The target is the ClpXP protease specificity-enhancing factor from Sutterellaceae.

Target sequence: MQQSTLVLPLSRPEFKPYIVQALLDWCENEGFTPYMVAVVDDFTQVPREYVNRDDDSIVLCVSREATHQFQIEPEEIRFHARFGETSHEIIIPMNRVAALFPKENPDLMSYFPVTPTTPGQQQNKAAETNDDEDIPVFTKV

Starting binder sequence: SLSIKERIAEIFIEVKDEMENRDPDMFQELLRLYWRIMRLLHEIEISARGGIPPTREQLEELERLIEEFMELIREFLSQ

A model of the two together, with the target as the first chain:
Amino acid sequence: MQQSTLVLPLSRPEFKPYIVQALLDWCENEGFTPYMVAVVDDFTQVPREYVNRDDDSIVLCVSREATHQFQIEPEEIRFHARFGETSHEIIIPMNRVAALFPKENPDLMSYFPVTPTTPGQQQNKAAETNDDEDIPVFTKV
Amino acid sequence: SLSIKERIAEIFIEVKDEMENRDPDMFQELLRLYWRIMRLLHEIEISARGGIPPTREQLEELERLIEEFMELIREFLSQ
Repeated sequence: MQQSTLVLPLSRPEFKPYIVQALLDWCENEGFTPYMVAVVDDFTQVPREYVNRDDDSIVLCVSREATHQFQIEPEEIRFHARFGETSHEIIIPMNRVAALFPKENPDLMSYFPVTPTTPGQQQNKAAETNDDEDIPVFTKV
Repeated sequence: SLSIKERIAEIFIEVKDEMENRDPDMFQELLRLYWRIMRLLHEIEISARGGIPPTREQLEELERLIEEFMELIREFLSQ
């Protein structure tokens, strides 16, 4: 009989950023090169020529050597990376992360559910505005 | 008896470094095909654990993806 272990809420969306961070820390500790798969939507900022037209997926190297200013937040992952000769700012909604695997041991792939991006959850980050009279930041005197 | 998953992973490991160095565009395609195959195998495995056999569509797609993967490998090796 397979022993039942601790029941963990690993599939809950709020745990995903922690799981991603743990997998990345593990890859760094082992000297592995992590690759991340995302399913691109309108809120995903990536160079579109690298997106698979059949399933809208993109495969990204997310090692410390391949990325600059890498940040994991509850709502998204942000970093800068080179594609060809050009550096791009990459923004991936956390809900669009589909998989993570080390290149050196690719059968150790972690899979995540992909869900639609809910507009407004990225408050102020996706706030586009035509009001250049933004909030007057009064340094009042 | 190696599973399909194990065989695809072994082939990937054997070619990845040379392909990445010699033909980065082909390597990107290798990564994409690898992920699509592994994702589909994962979905089939999950369904099987629930007592649901793979659909005809899943098997046909898997066969197509593996054929594309092997064709990419043959193209690389012929260079």

All structures and binding effects described here are computed predictions, not measurements.

Round 1. Is editing the binder with L31N/H42Y predicted to leave the target bound more firmly than the starting design, our first baseline, does?

Result: No, far less firmly, by prediction. On the binder's second helix, L31 lies against target Y35, V59 and F101, and H42 against target Y111. The variant cannot be placed reliably on the target. A small polar asparagine plausibly suits that hydrophobic patch poorly, though either edit could be responsible.

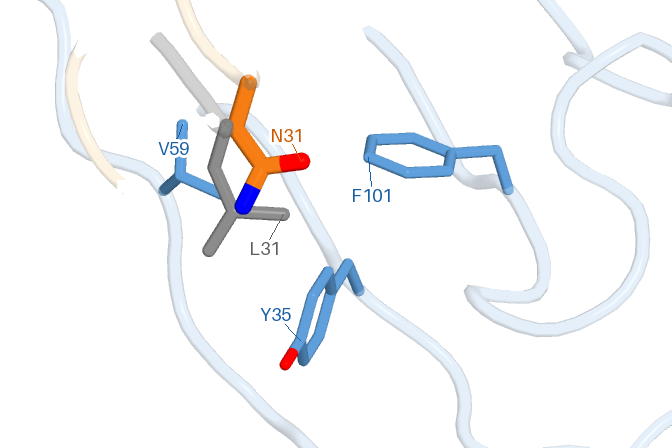
L31N beside target Y35, V59 and F101, with the old side chain gray, the new one orange and target residues blue. Each close-up shows one of several predicted models, with close polar atoms joined by dashes; the text goes by what most predictions agree on, which may be fewer bonds.

Round 2. Is the K5G/I13L/L31F/R32K variant expected to gain or lose affinity?

Result: Expected to lose a great deal. In the baseline's first helix, K5 grazes target D107 and I13 rests on target P106; in its second, L31 covers the hydrophobic patch and R32 meets target N52. No dependable binding mode emerges for the variant. Glycine may loosen the helix and phenylalanine may crowd the patch.

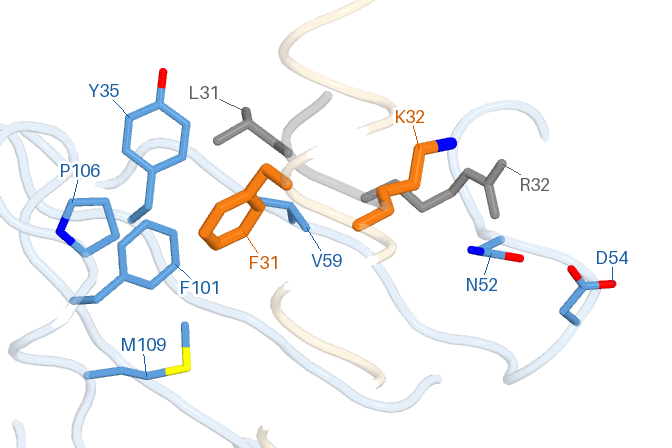
L31F and R32K among target Y35, N52, D54, V59, F101, P106 and M109.

Round 3. Would F27L make the binder better?

Result: Probably not; it looks worse. Binder F27, on the second helix, only brushes target Y35 and K103. Leucine keeps no lasting contact, and binder M38 also loses target M109. Even a residue at the rim can matter, perhaps by helping to seat its helix.

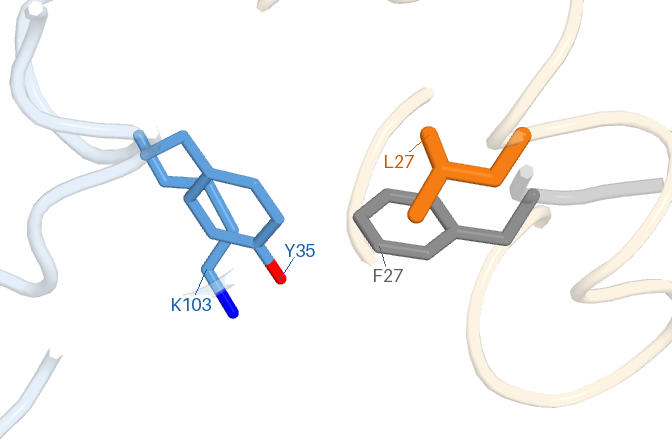
F27L near target Y35 and K103.

Round 4. In the models, does F12D/Q28N/L31S/H42Q hold the target more firmly than the baseline does?

Result: No, less firmly, as modelled. Aspartate gives up binder F12's contacts with target K103 and P106, and serine hardly reaches the patch L31 covered. N28 touches target V59 but lacks Q28's hydrogen bond to its backbone, while Q42 stays against target Y111. New contacts, including a salt bridge from binder D17 to target K103, apparently cannot repay the lost packing.

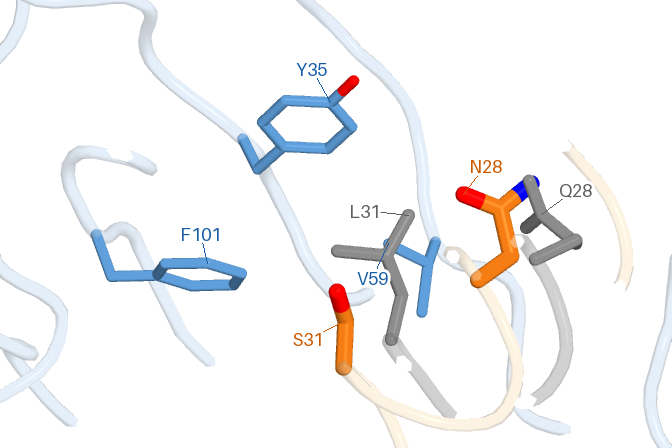
L31S and Q28N with target Y35, V59 and F101.

Round 5. Should we expect K5A/E20V/Q28K/Y34F to gain or lose affinity?

Result: Expect a large loss, with no trustworthy model of the complex. Besides trimming K5, these edits remove the groups behind binder E20's salt bridge to target K103, Q28's hydrogen bond to target V59, and Y34's hydrogen bonds to the backbone of target P106 and D107. Such polar links probably help align the helices, but their separate worth is unknown.

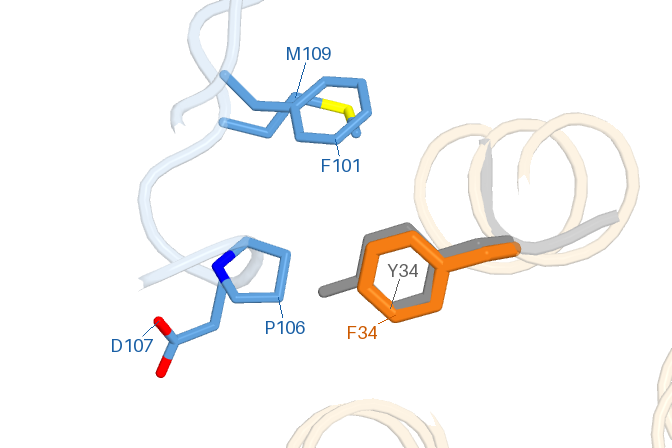
Y34F, laid onto the earlier design's pose, with target F101, P106, D107 and M109.

Round 6. Would L31Q improve the binder?

Result: Probably not; it is predicted to be worse. Glutamine reaches target Y35, V59 and F101, just as leucine does. Binder F27 settles against target K103, while M38 loses target M109. Touching the same neighbors is evidently not enough: burying an amide on a hydrophobic surface probably costs favorable interactions with water.

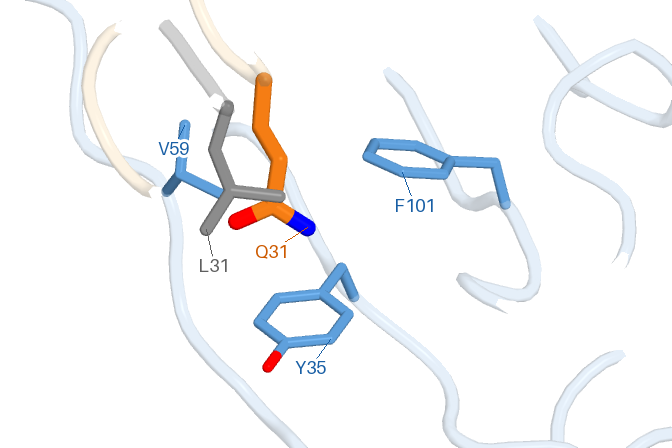
L31Q against target Y35, V59 and F101.

Round 7. Is the target predicted to be bound more firmly with L31F/R32Q?

Result: No, the prediction is far less firmly. Leucine's fit on the patch and arginine's contact with target N52 give way to an uncertain placement of the whole binder. L31F also appears in round 2, suggesting that shape matters here as well as hydrophobicity, though both rounds also change binder R32.

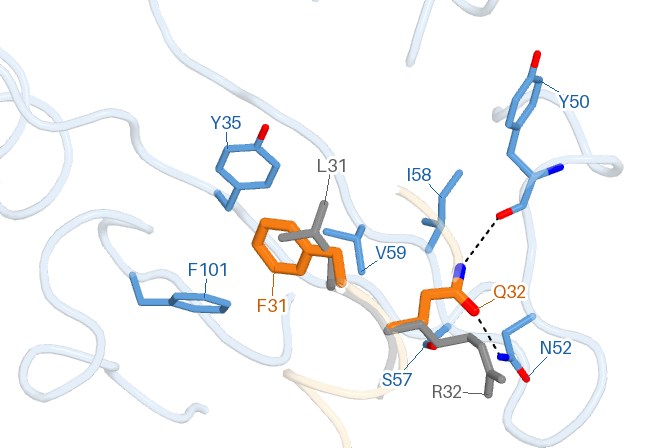
R32Q and L31F amid target Y35, Y50, N52, S57, I58, V59 and F101.

Round 8. Is the A9R variant predicted to gain or lose affinity?

Result: It is predicted to gain, and this variant becomes the baseline. Alanine on the binder's first helix scarcely reaches target D107, whereas arginine lies along that acidic loop residue and forms a salt bridge. This pairing seems to outweigh the loss of binder Y34's hydrogen bonds to the target backbone and M38's contact with target M109.

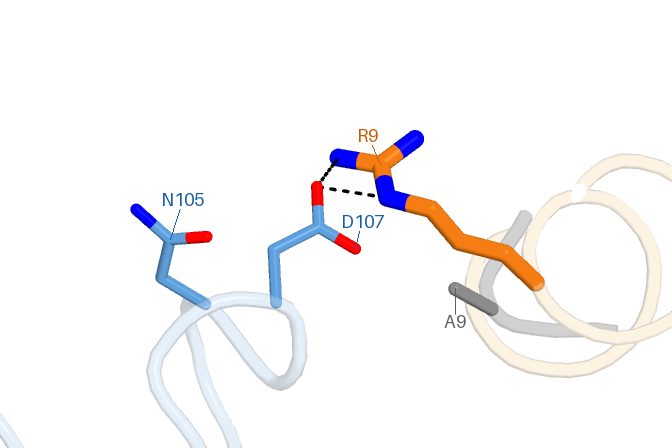
A9R beside target N105 and D107.

Round 9. Would F12L/E20Q/R32S/M38V make a better binder?

Result: Probably not; it looks far worse. Binder L12 still meets target P106, and V38 gains contact with target Y111. However, Q20 trades the salt bridge to target K103 for hydrogen bonds, and S32 drops the one that R32 makes with target D55 in this baseline. Binder R39 also leaves target Y111. Weaker charge pairing may contribute, but no edit is isolated.

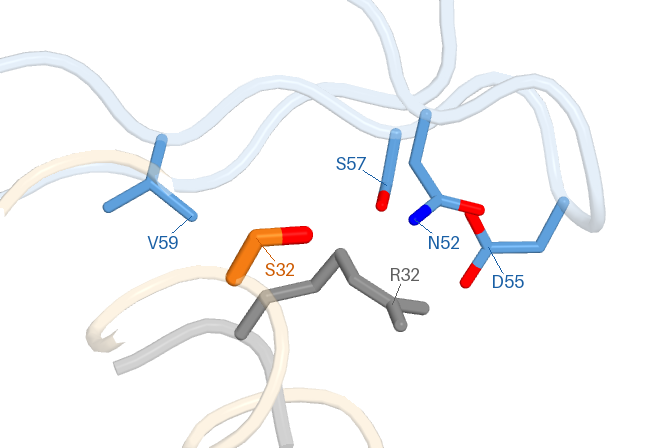
R32S with target N52, D55, S57 and V59.

Round 10. Is W35L expected to give a firmer hold on the target than the baseline has?

Result: No, a much weaker one is predicted. Binder W35, in the middle of the second helix, spreads across target V37, S57, A98 and M109. With leucine, the binder finds no convincing position. This lone edit suggests that the site needs a broad side chain, and that being hydrophobic is insufficient.

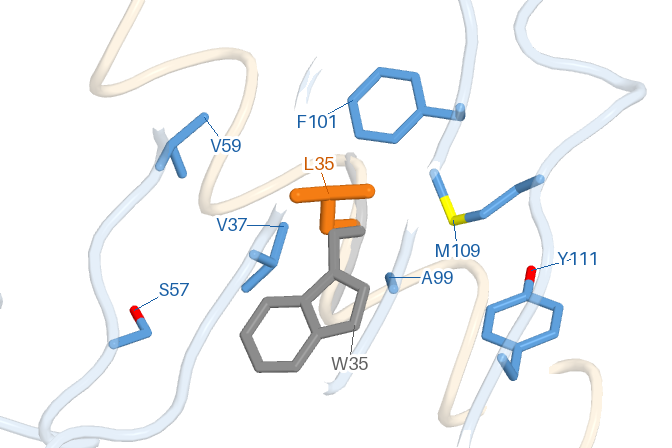
W35L, laid onto the earlier design's pose, with target V37, S57, V59, A99, F101, M109 and Y111.

Round 11. Is the M38E variant expected to gain or lose affinity?

Result: Likely neither; predicted affinity holds, and the baseline stays. Binder M38 only skims target Y111. Glutamate rests against target M109 and has a backbone-mediated hydrogen bond with Y111, while binder E20 loses some contact with target K103. The position seems tolerant, perhaps because the charged tip can remain in water.

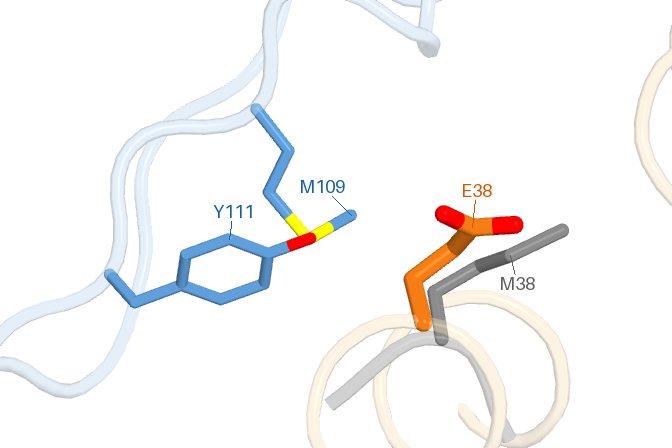
M38E next to target M109 and Y111.

Round 12. Would E20Y/R32K make the binder better?

Result: Probably not; it looks much worse, and how it would dock is unclear. Tyrosine cannot reproduce binder E20's salt bridge to target K103. Lysine keeps R32's charge but lacks the flat guanidinium group, which may affect the fit around target N52, D55 and V59. Either change could account for the decline.

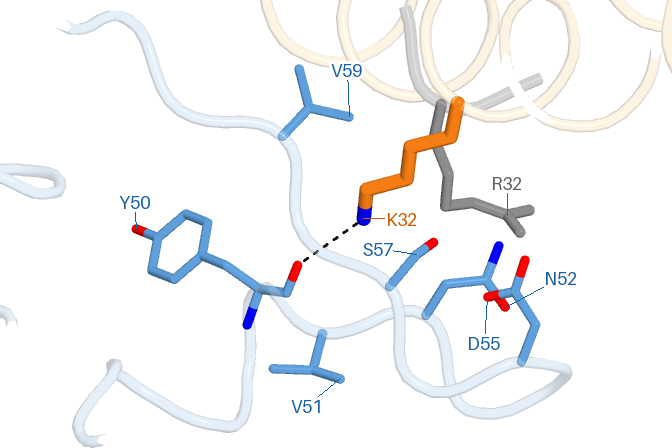
R32K among target Y50, V51, N52, D55, S57 and V59.

Round 13. Is F27L/R36H predicted to bind the target more firmly than the baseline?

Result: No, far less firmly in the prediction, which offers no reliable arrangement. F27L, at the rim, was already unfavorable alone. Binder R36, on the second helix, forms a salt bridge with target D55 that the shorter, mostly neutral histidine is unlikely to keep. Losing it plausibly deepens the damage.

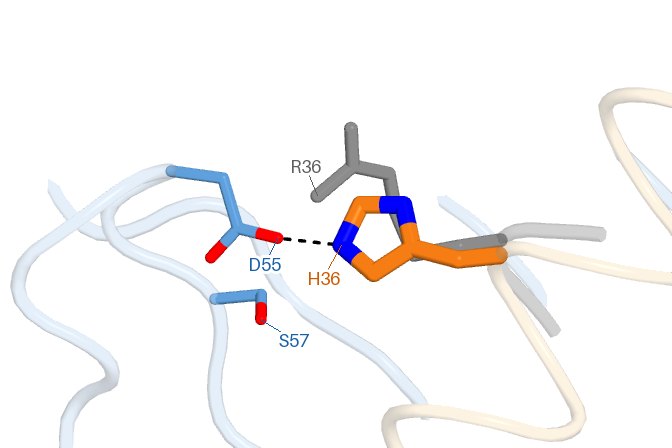
R36H near target D55 and S57.

Round 14. Is predicted affinity likely to rise or fall with F27V/L31R/R32Q/W35M?

Result: Likely to fall sharply, with no settled binding mode. These edits shrink the binder's rim residue, put a charge on the hydrophobic patch, remove the salt bridge from position 32 to target D55, and replace the broad tryptophan with a slender chain. Earlier rounds make positions 31 and 35 natural suspects.

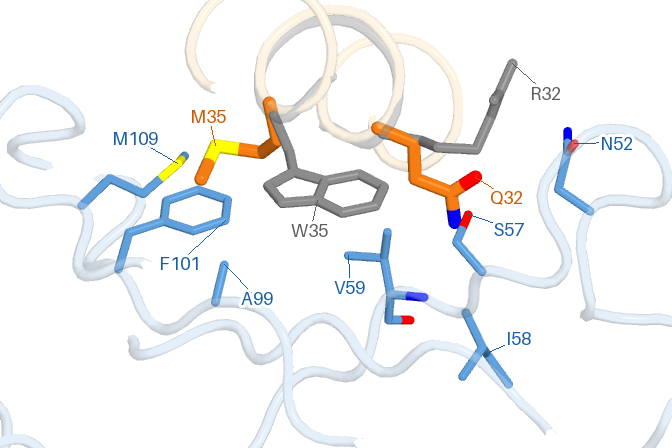
W35M and R32Q, laid onto the earlier design's pose, with target N52, S57, I58, V59, A99, F101 and M109.

Round 15. Would F12A/Q28D/W35L/R36Y be an improvement?

Result: Probably not; it looks far worse and cannot be docked with any certainty. W35L did comparable harm alone. We therefore learn little about trimming binder F12 away from target P106, placing an acid near target V59, or removing binder R36's charge from beside target D55.

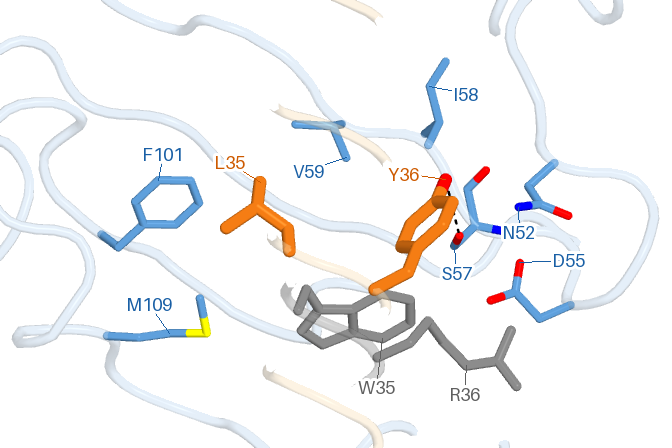
W35L and R36Y with target N52, D55, S57, I58, V59, F101 and M109.

Round 16. As modelled, does I13M/R39P leave the target more firmly bound?

Result: No, about as firmly, by prediction, so the baseline is unchanged. Methionine takes over binder I13's contact with target P106. Proline keeps R39's contact with target Y111 and adds M109, while binder W35 reaches target V39. Proline usually strains a helix, so the added packing may be offsetting a cost.

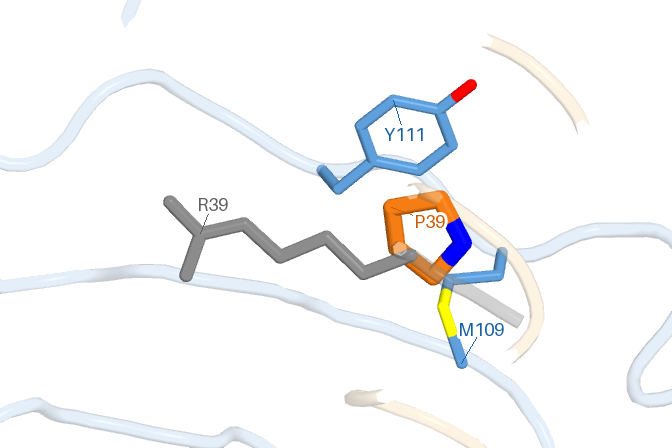
R39P beside target M109 and Y111.

Round 17. Is the R9K/W35E variant expected to gain or lose affinity?

Result: Expected to lose heavily. Binder K9 preserves the salt bridge to target D107. E35 touches target V37, A99 and M109, but sets a negative charge on a largely nonpolar surface once covered by an aromatic ring. That is the likelier cause, and a new hydrogen bond from binder R39 to the backbone of target A98 does not appear to compensate.

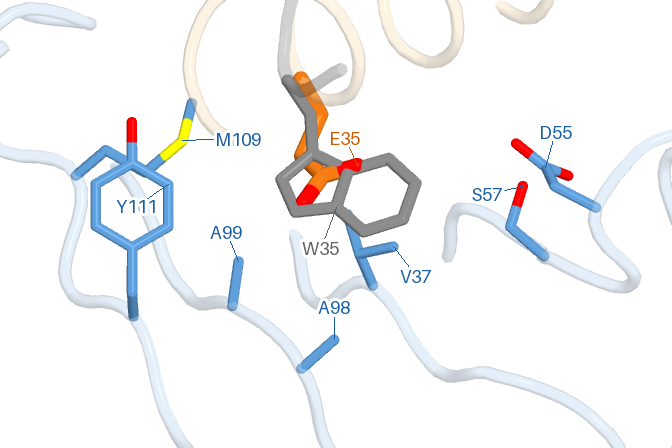
W35E amid target V37, D55, S57, A98, A99, M109 and Y111.

Round 18. Would R32S/W35Y make the binder better?

Result: Probably, yes, and both edits enter the baseline. The binder's new tyrosine keeps an aromatic ring against target V37, S57 and M109, and meets A99 in place of A98. Serine gives up the salt bridge to target D55 but hydrogen-bonds to target N52. Binder Q28 and R39 gain hydrogen bonds to the backbone of target V59 and A98, respectively. The smaller pair may let the helix sit more snugly, though neither edit is tested alone and R32S was also part of round 9's decline.

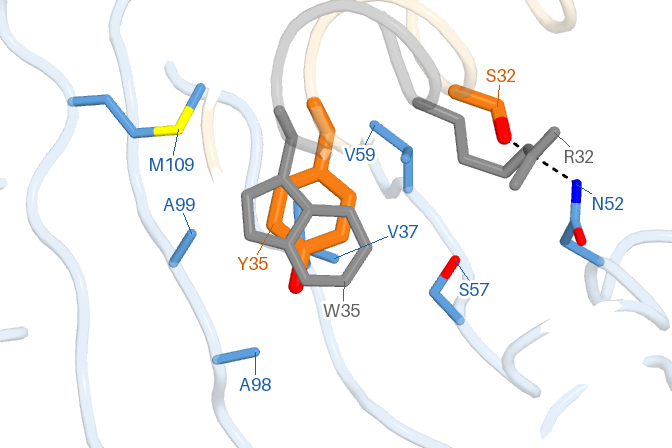
W35Y and R32S with target V37, N52, S57, V59, A98, A99 and M109.

Round 19. Is R9K/K16V/F27H/I52L predicted to hold the target more firmly than this baseline does?

Result: Yes, more firmly, as computed, and all these edits are kept. Binder R9 now lies against target D107 without a salt bridge; lysine restores it and also reaches target P106. V16 keeps K16's contact with target K103 while removing a like charge, and binder D17 replaces E20 as that lysine's partner. H27 leaves target K103 and just grazes target Y35, while the binder's loop position 52 has no persistent contact before or after. Better charge matching is a plausible explanation, but the credit cannot be divided.

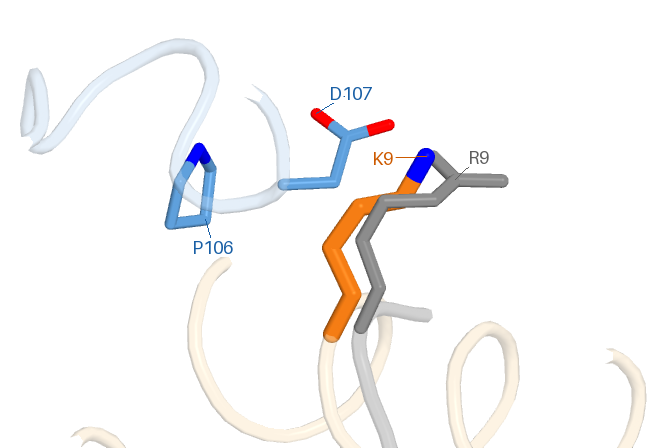
R9K beside target P106 and D107.

The best design overall is the one from round 19, which differs from the start by A9K/K16V/F27H/R32S/W35Y/I52L. It is predicted to bind far better, with a confidently modelled interface.

Final binder sequence: SLSIKERIKEIFIEVVDEMENRDPDMHQELLSLYYRIMRLLHEIEISARGGLPPTREQLEELERLIEEFMELIREFLSQ

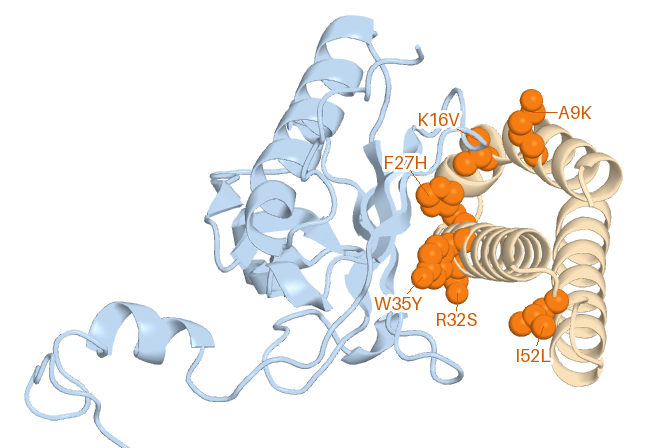
The whole final complex, with the target pale blue, the binder pale orange and side chains that differ from the start as orange spheres.

The predictions favor a binder whose second helix covers the target's hydrophobic strands. Binder position 31 does best with leucine against target Y35 and V59, and position 35 with an aromatic ring, tryptophan or tyrosine, over target V37 and S57. Binder Y34 extends this surface to target F101, P106 and M109, while F12 and I13 meet target P106 from the first helix.

Around that core, the models favor complementary charges: lysine or arginine at binder position 9 for target D107, an acid at 17 or 20 for target K103, and R36 for target D54 and D55, assisted in the final design by binder R64. Hydrogen bonds from binder Q28, S32 and R39 to target V59, N52 and the backbone of A98 and F112 complete the fit, although their individual value is untested. Binder positions 13, 38 and 39 appear to tolerate some change.

The predictions argue against polar or bulkier residues at binder position 31, nonaromatic residues at 35, and leucine at 27. They also discourage giving up a salt bridge unless other contacts take its place.